Client: The target is Four helix bundle protein, and the binder is a 64-residue minibinder.
Target sequence: MHKFKELEIWKKSRLYCSKIYSETAIFPLEEKFGLTNQLRRASVSIASNIAEGSSRSSNKDFSRFLEIAIGSAYEVETQLLISNDLGFLNEDKVVELTNELNEIIKMISRFRSTLKLNDV
Starting binder sequence: GVERLKKQIAVIEKYIATLKKELEEEKEKGGFMVAVYEMMIELEEPELAIVKKMLEEAEEEEKQ

Predicted starting complex, target first:
Amino acid sequence: MHKFKELEIWKKSRLYCSKIYSETAIFPLEEKFGLTNQLRRASVSIASNIAEGSSRSSNKDFSRFLEIAIGSAYEVETQLLISNDLGFLNEDKVVELTNELNEIIKMISRFRSTLKLNDV
Amino acid sequence: GVERLKKQIAVIEKYIATLKKELEEEKEKGGFMVAVYEMMIELEEPELAIVKKMLEEAEEEEKQ
């Protein structure tokens, strides 16, 4: 079922990617192949794994892709903290982005917990 | 300036070329990262277009 564009977890994750791209656009150019690349790749992976999981025939497979999406979100959180340590993002921006990310993680976890695995 | 904008464009173009190469390799092995690389390229290309427009404007100002 390819209705992933209707999922709130996908919509929020996609909007979050745009925020990451906007906030990393001012990173030093030297980071384009470093931290900028890593942040953008990890943030896109959240939305992409939600979409990939929704295309699978079983809820068990969907749940596994949602777990991968949550892992990518933890990578983003770690990389945001490193960005602050290096002076690329100020503390207020890191707090804002981390709070929104944690809400997305909670939404994905809640959605995942509602999946009927059809095995008991 | 003009020279810094030219360097910025070159870096972005090289980065997009790298993503396209990674995309082709991922397609060949049937990996699930294809969608990630496609989305990253889609998000990078508008940024490149903006910087190219800034360069055109900066070059016109230098001719005044």
């Amino acid at each position: 079922m390819h209705k992933f564009k209707e999922l709130e977890i996908w919509k929020k994750s996609r909007l979050y990617c745009s925020k990451i791209y906007s906030e990393t656009a001012i990173f030093p150019l030297e980071e384009k192949f470093g931290l900028t690349n890593q942040l953008r790749r990890a943030s896109v992976s959240i939305a992409s794994n939600i979409a990939e999981g929704s295309s699978r025939s079983s809820n068990k497979d969907f749940s596994r892709f949602l777990e991968i999406a949550i892992g990518s979100a933890y990578e983003v959180e770690t990389q945001l903290l490193i960005s602050n340590d290096l002076g690329f993002l100020n503390e207020d921006k890191v707090v804002e982005l981390t709070n929104e990310l944690n809400e997305i993680i909670k939404m994905i976890s809640r959605f995942r917990s509602t999946l009927k695995l059809n095995d008991v | 300036g003009v020279e810094r904008l030219k360097k910025q464009i070159a870096v972005i173009e090289k980065y997009i070329a790298t993503l396209k190469k990674e995309l082709e390799e991922e397609k060949e092995k049937g990996g699930f990262m294809v969608a990630v690389y496609e989305m990253m390229i889609e998000l990078e290309e508008p940024e490149l277009a903006i910087v190219k427009k800034m360069l055109e404007e900066a070059e016109e100002e230098e001719k005044q």
Structures and rankings alike are computed, not measured: every effect on binding comes from how a structure prediction model scores the interface. Round 1 is Y37R, on the binder's helix 2. How does it rank?

Consultant: It ranks lower than the starting design, so Tyr37 stays. In the parent sequence, Tyr37 makes a hydrogen bond to the target's Arg41. With Arg in its place, the model no longer settles on a position for the side chain, and that bond goes. A likely reason is charge: two Arg side chains repel each other.

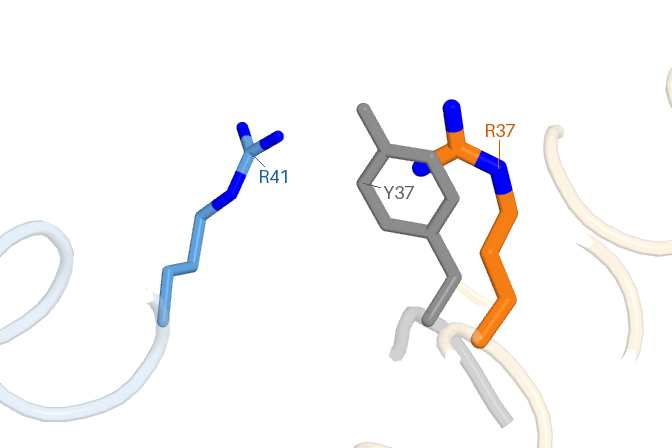
Y37R, with the old side chain in gray, the new one in orange and the target's Arg41 in blue. The close-ups each come from a single predicted structure, whose polar contacts are dashed; only those that persist from model to model count as bonds in the text.

Client: Round 2 moves one residue back along helix 2, with V36K. What happens?

Consultant: This one ranks far higher, and Lys36 is carried forward. Val36 packs against the target's Val44 and does little else. Lys36 keeps that packing, also lies against target Arg41, and adds a hydrogen bond to target Ser45. Tyr37 loses its hydrogen bond to Arg41 along the way. The gain probably comes from a side chain long enough to cover Val44 and polar enough to bond with Ser45, despite the positive charge nearby.

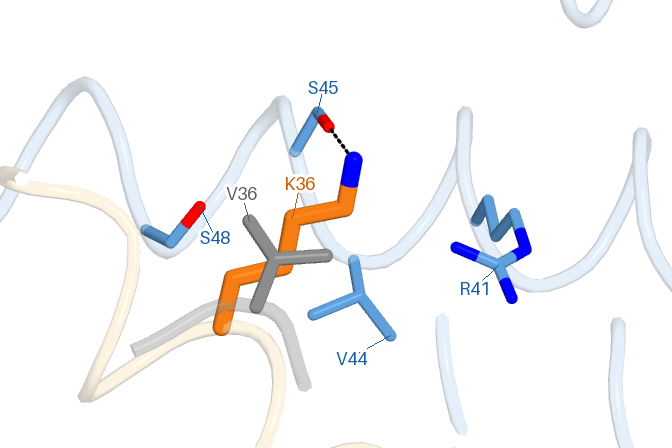
V36K, with the target's Arg41, Val44, Ser45 and Ser48.

Client: Round 3 turns to helix 1 and swaps one aromatic for another, Y15W. Where does it land?

Consultant: Far lower than the parent sequence, so Tyr15 remains. Tyr15 packs on the target's Lys32, Phe33 and Asn37, and hydrogen-bonds to Asn37. The model cannot place Trp15 with any confidence, so none of those contacts can be relied on. Trp is larger than Tyr, and its bulk may simply not suit the space here.

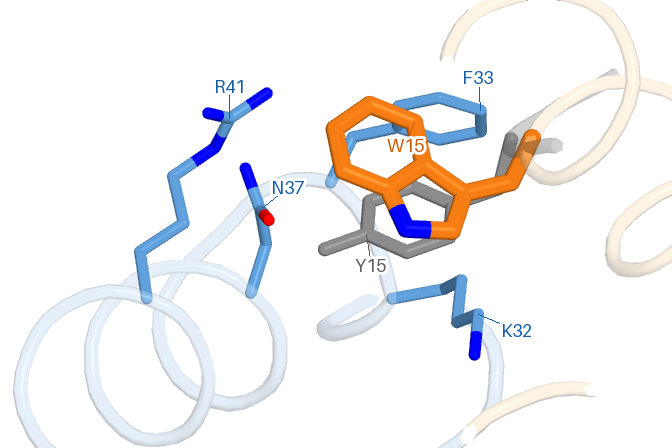
Y15W, with the target's Lys32, Phe33, Asn37 and Arg41.

Client: Round 4 is R4Y, near the start of helix 1. Does it matter?

Consultant: Hardly: it ranks level with the parent sequence, and Arg4 is kept. Arg4 has no lasting contact with the target, and Tyr4 only grazes the target's Leu29. A touch that light plausibly adds too little to change the ranking.

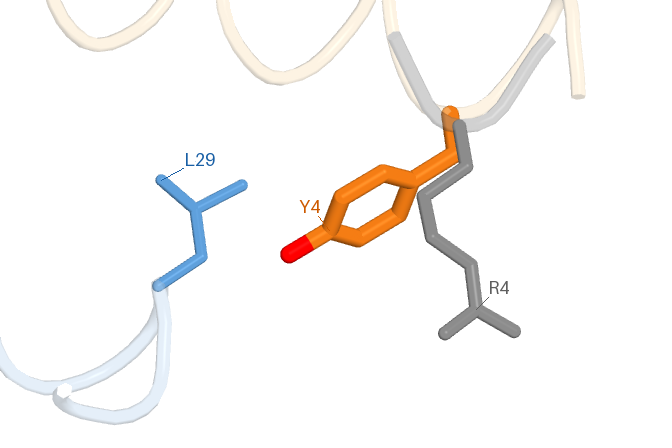
R4Y, with the target's Leu29.

Client: Round 5 shortens a side chain in the middle of helix 1, with K14S. What is the result?

Consultant: No real change in rank, and Lys14 stays. Lys14 rests against the target's Phe33, while the much smaller Ser14 makes only slight contact with it. Since most of that packing can go without a visible cost, Lys14 probably contributes little to the predicted binding.

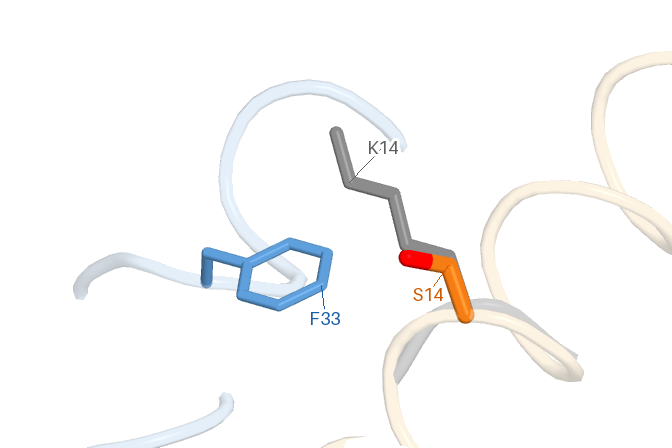
K14S, with the target's Phe33.

Client: Round 6 returns to position 36, where Lys now sits, and tries K36H. How does His compare?

Consultant: It ranks far lower, and Lys36 is retained. Lys36 packs on the target's Arg41 and Val44 and hydrogen-bonds to Ser45. For His36 the model offers no dependable placement, so those contacts are lost from view. His is also polar, so polarity alone does not seem to be enough; the shorter, stiffer side chain may be what falls short.

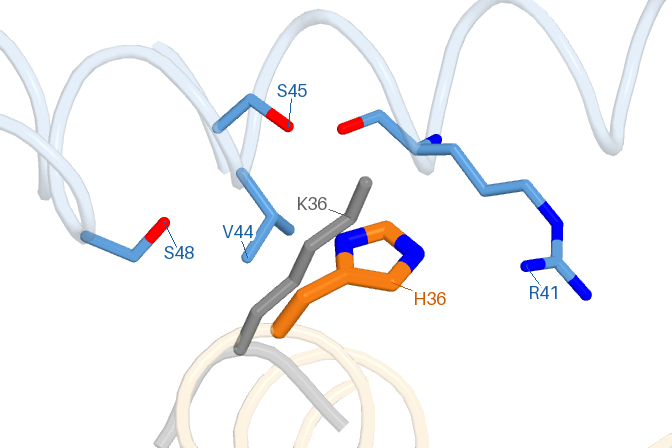
K36H, the variant laid onto the earlier design's pose, with the target's Arg41, Val44, Ser45 and Ser48.

Client: Round 7 is Y37W, a second look at position 37. Does a larger aromatic change the ranking?

Consultant: It does, downward: Y37W ranks lower, and Tyr37 stays. In the current parent sequence, Tyr37 only brushes the target's Arg41. Trp37 packs against it properly, yet the binder's Glu22 loses its salt bridge with that same Arg41, and Lys36 stops packing there, though it picks up target Ser48. The larger ring may be crowding out neighbours that use Arg41 better.

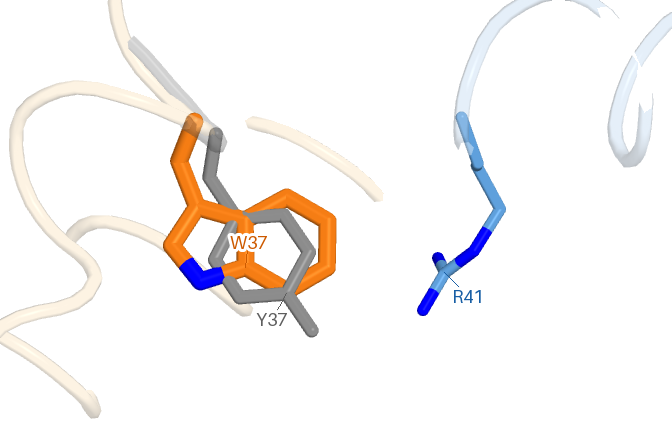
Y37W, with the target's Arg41.

Client: Round 8 replaces a small polar residue on helix 1 with a greasy one, T18I. What does that do?

Consultant: It ranks about the same, so Thr18 remains. Thr18 scarcely meets the target's Phe33, whereas Ile18 packs on it. That is sensible hydrophobic chemistry, but the contacts don't explain why it brings no gain.

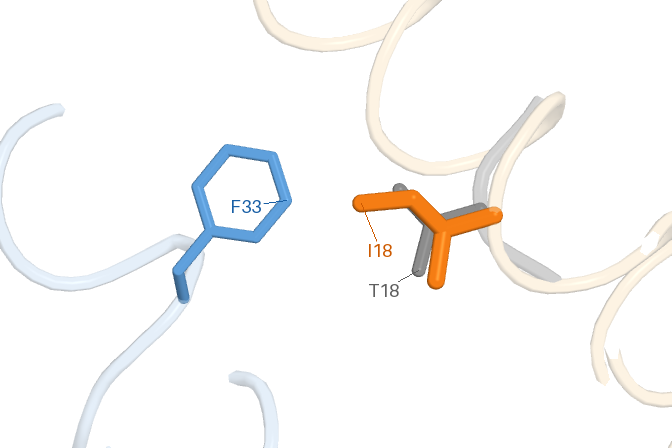
T18I, with the target's Phe33.

Client: Round 9 goes back to position 15 with Y15P. How does Pro fare?

Consultant: Far lower than the parent sequence; Tyr15 is kept. The packing on the target's Lys32, Phe33 and Asn37, and the hydrogen bond to Asn37, give way to a residue the model cannot position confidently. Pro is a poor fit inside a helix, so it may well disturb helix 1 itself as well as removing the Tyr side chain.

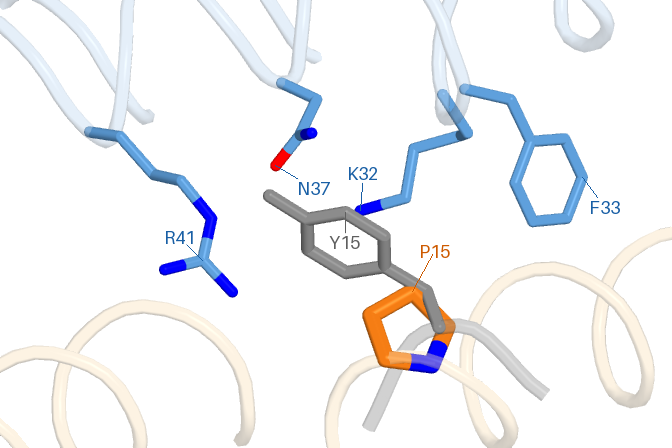
Y15P, with the target's Lys32, Phe33, Asn37 and Arg41.

Client: Round 10 reverses a charge on helix 2, with E44K. What is the effect?

Consultant: It ranks far lower, and Glu44 stays. Glu44 forms salt bridges with the target's Lys32 and Arg40 and packs on its Tyr21. Lys44 has no reliable modelled position. The inference is simple: a positive side chain facing two positive target residues swaps attraction for repulsion.

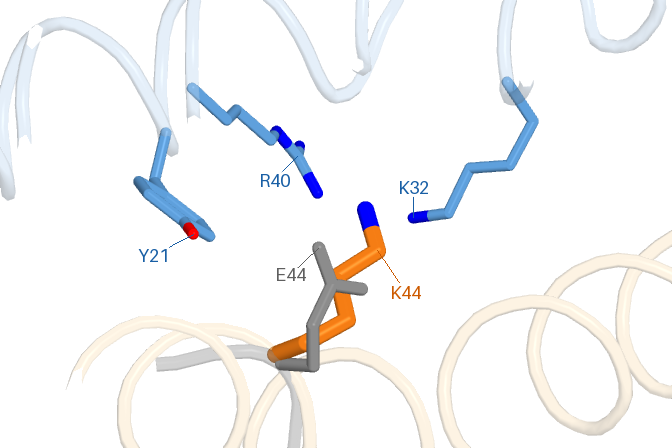
E44K, the variant laid onto the earlier design's pose, with the target's Tyr21, Lys32 and Arg40.

Client: Round 11 puts a long charged side chain near the start of helix 2, with A35R. Where does it rank?

Consultant: Higher than the parent sequence, so Arg35 is carried forward alongside Lys36. Ala35 has no steady contact with the target; Arg35 reaches a salt bridge with the target's Glu52. Lys36 now also sits near Arg41 as a like charge, which should be mildly unfavourable. The new pairing of opposite charges probably outweighs it.

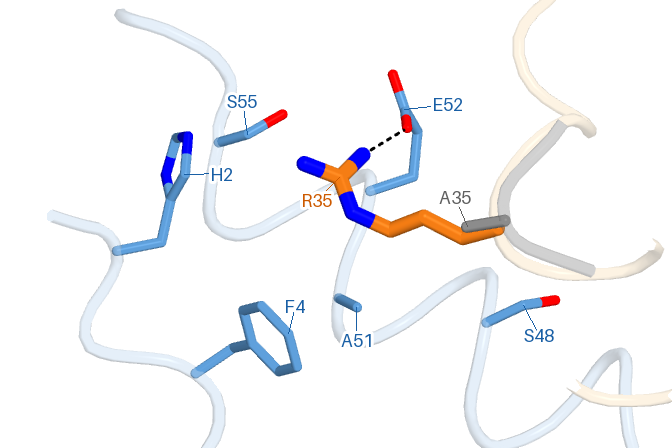
A35R, with the target's Glu52 and its surroundings, including His2, Phe4, Ser48, Ala51 and Ser55.

Client: Round 12 is Y15M, a flexible nonpolar side chain in place of Tyr15. How does it rank?

Consultant: It ranks higher, and Met15 joins the parent sequence. Met15 packs on the same three target residues as Tyr15, namely Lys32, Phe33 and Asn37, but gives up the hydrogen bond to Asn37. Elsewhere, the binder's Val11 now packs on Phe33 too. That bond seems dispensable here, and a slim, flexible nonpolar chain may let the surrounding residues settle more closely around Phe33.

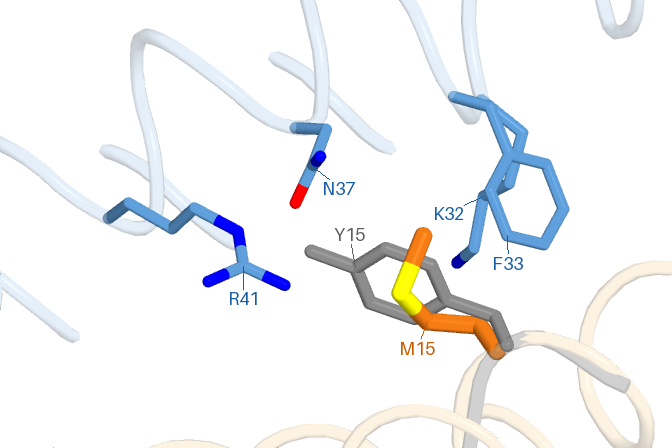
Y15M, with the target's Lys32, Phe33, Asn37 and Arg41.

Client: Round 13 makes a helix 1 residue more polar, with I12T. Any effect?

Consultant: None to speak of: the two rank level, and Ile12 is kept. Both Ile12 and Thr12 touch the target's Lys32 only lightly. With so little contact on either side of the swap, the side chain's polarity probably has little to act on.

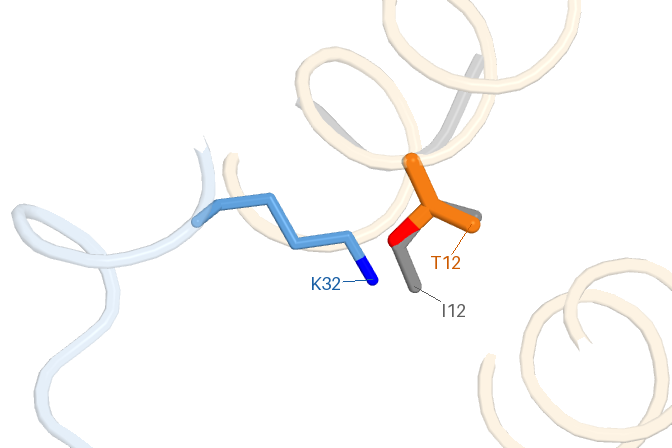
I12T, with the target's Lys32.

Client: Round 14 exchanges one positive residue for another on helix 1, with K7R. What changes?

Consultant: Not the ranking, which stays about where it was, so Lys7 remains. The contact does change: Lys7 skims the target's Leu29, while Arg7 packs on it. The charge is the same, and the extra packing on a single Leu is perhaps too small a gain to show.

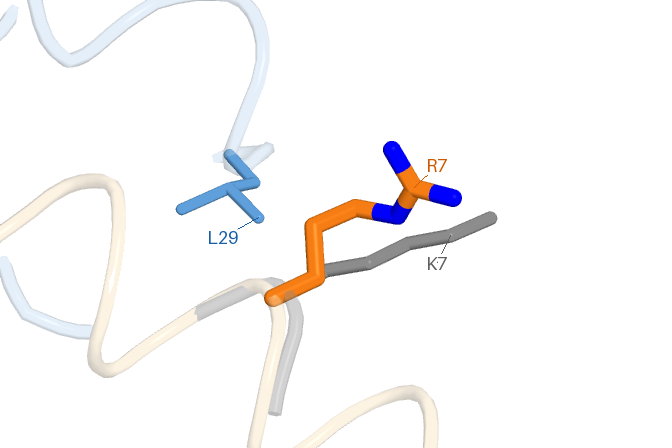
K7R, with the target's Leu29.

Client: Round 15 is K36V, which puts the starting residue back at position 36 in the current parent sequence. Does it hold up?

Consultant: No, it ranks far lower, and Lys36 stays. Val36 packs on the target's Val44 and Ser45, but the hydrogen bond to Ser45 and the packing on Arg41 are gone. Other contacts shift as well: Thr18 gains packing on Phe33, while Val11 loses its own there and the binder's Phe32 comes away from Glu52. Val is short and nonpolar, so it cannot replace the polar contact Lys36 makes, even though losing Lys also removes a like charge near Arg41.

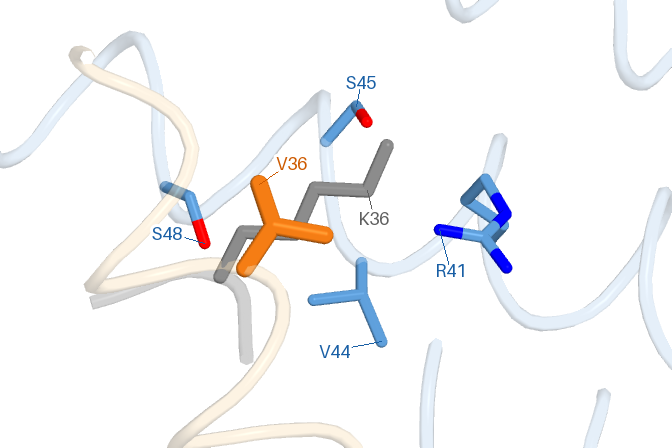
K36V, with the target's Arg41, Val44, Ser45 and Ser48.

Client: Round 16 is M15D, which puts a negative charge at position 15, close to target Lys32. How does it rank?

Consultant: Far lower, so Met15 is kept. Asp15 still packs on the target's Lys32 and Phe33, and even gains a salt bridge with Lys32 and a hydrogen bond to Asn37. Yet helix 2 loses ground: Met40 no longer packs on Arg40, Glu44 comes off Tyr21, and Glu47 loses its salt bridge with Lys32. Asp is short and charged, so it is probably a poor substitute for a nonpolar side chain beside Phe33.

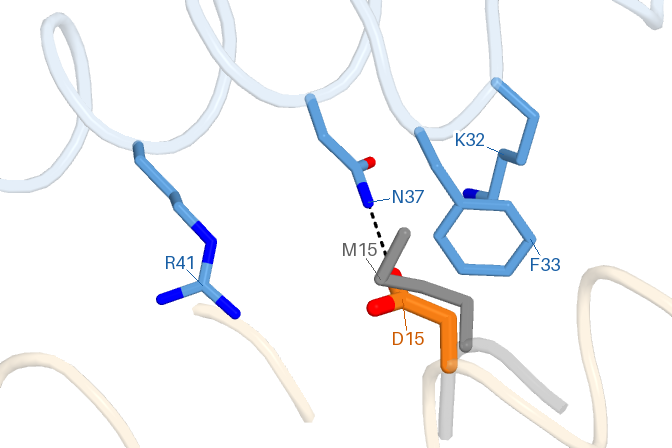
M15D, with the target's Lys32, Phe33, Asn37 and Arg41.

Client: Which design stands as the overall best, and what does this target want from a binder?

Consultant: The best is the starting design with V36K, A35R and Y15M, and it ranks far higher than the start.
Final binder sequence: GVERLKKQIAVIEKMIATLKKELEEEKEKGGFMVRKYEMMIELEEPELAIVKKMLEEAEEEEKQ

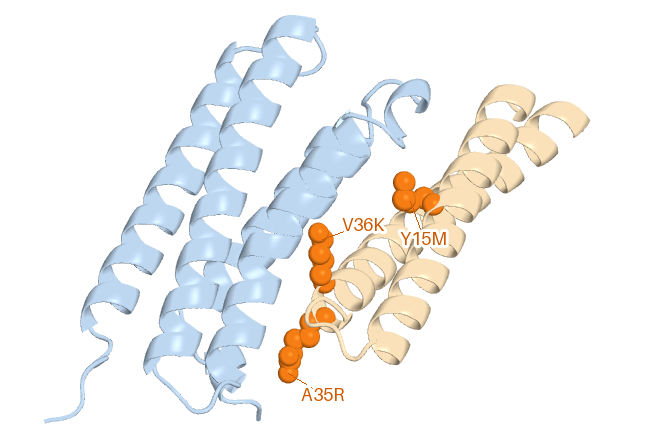
The whole final complex, with the target in pale blue, the binder in pale orange and the side chains that differ from the start as orange spheres.

Consultant: On helix 1, the predictions favor a flexible nonpolar side chain at position 15, against the target's Lys32, Phe33 and Asn37. Met ranks above Tyr, while Trp, Pro and Asp all rank far below the parent sequences they replace.

On helix 2, position 36 favors Lys, which packs on Val44 and bonds to Ser45; Val and His both fall well short. Position 44 favors a negative side chain facing Lys32 and Arg40, and Lys there is to be avoided. Glu47 and Glu22 make similar salt bridges, to Lys32 and Arg40 and to Arg41 respectively, but neither was varied. Position 37 favors Tyr over Arg or Trp. Arg35 helps in the predictions, perhaps through Glu52, although that salt bridge is not among the final model's confident contacts.

Positions 4, 7, 12, 14 and 18 tolerate the single changes tried, so they look like poor places to seek large gains. The broad lesson is to match negative side chains to the target's positive patch, keep nonpolar cover over Phe33 and Val44, and judge a new contact by what its neighbours lose.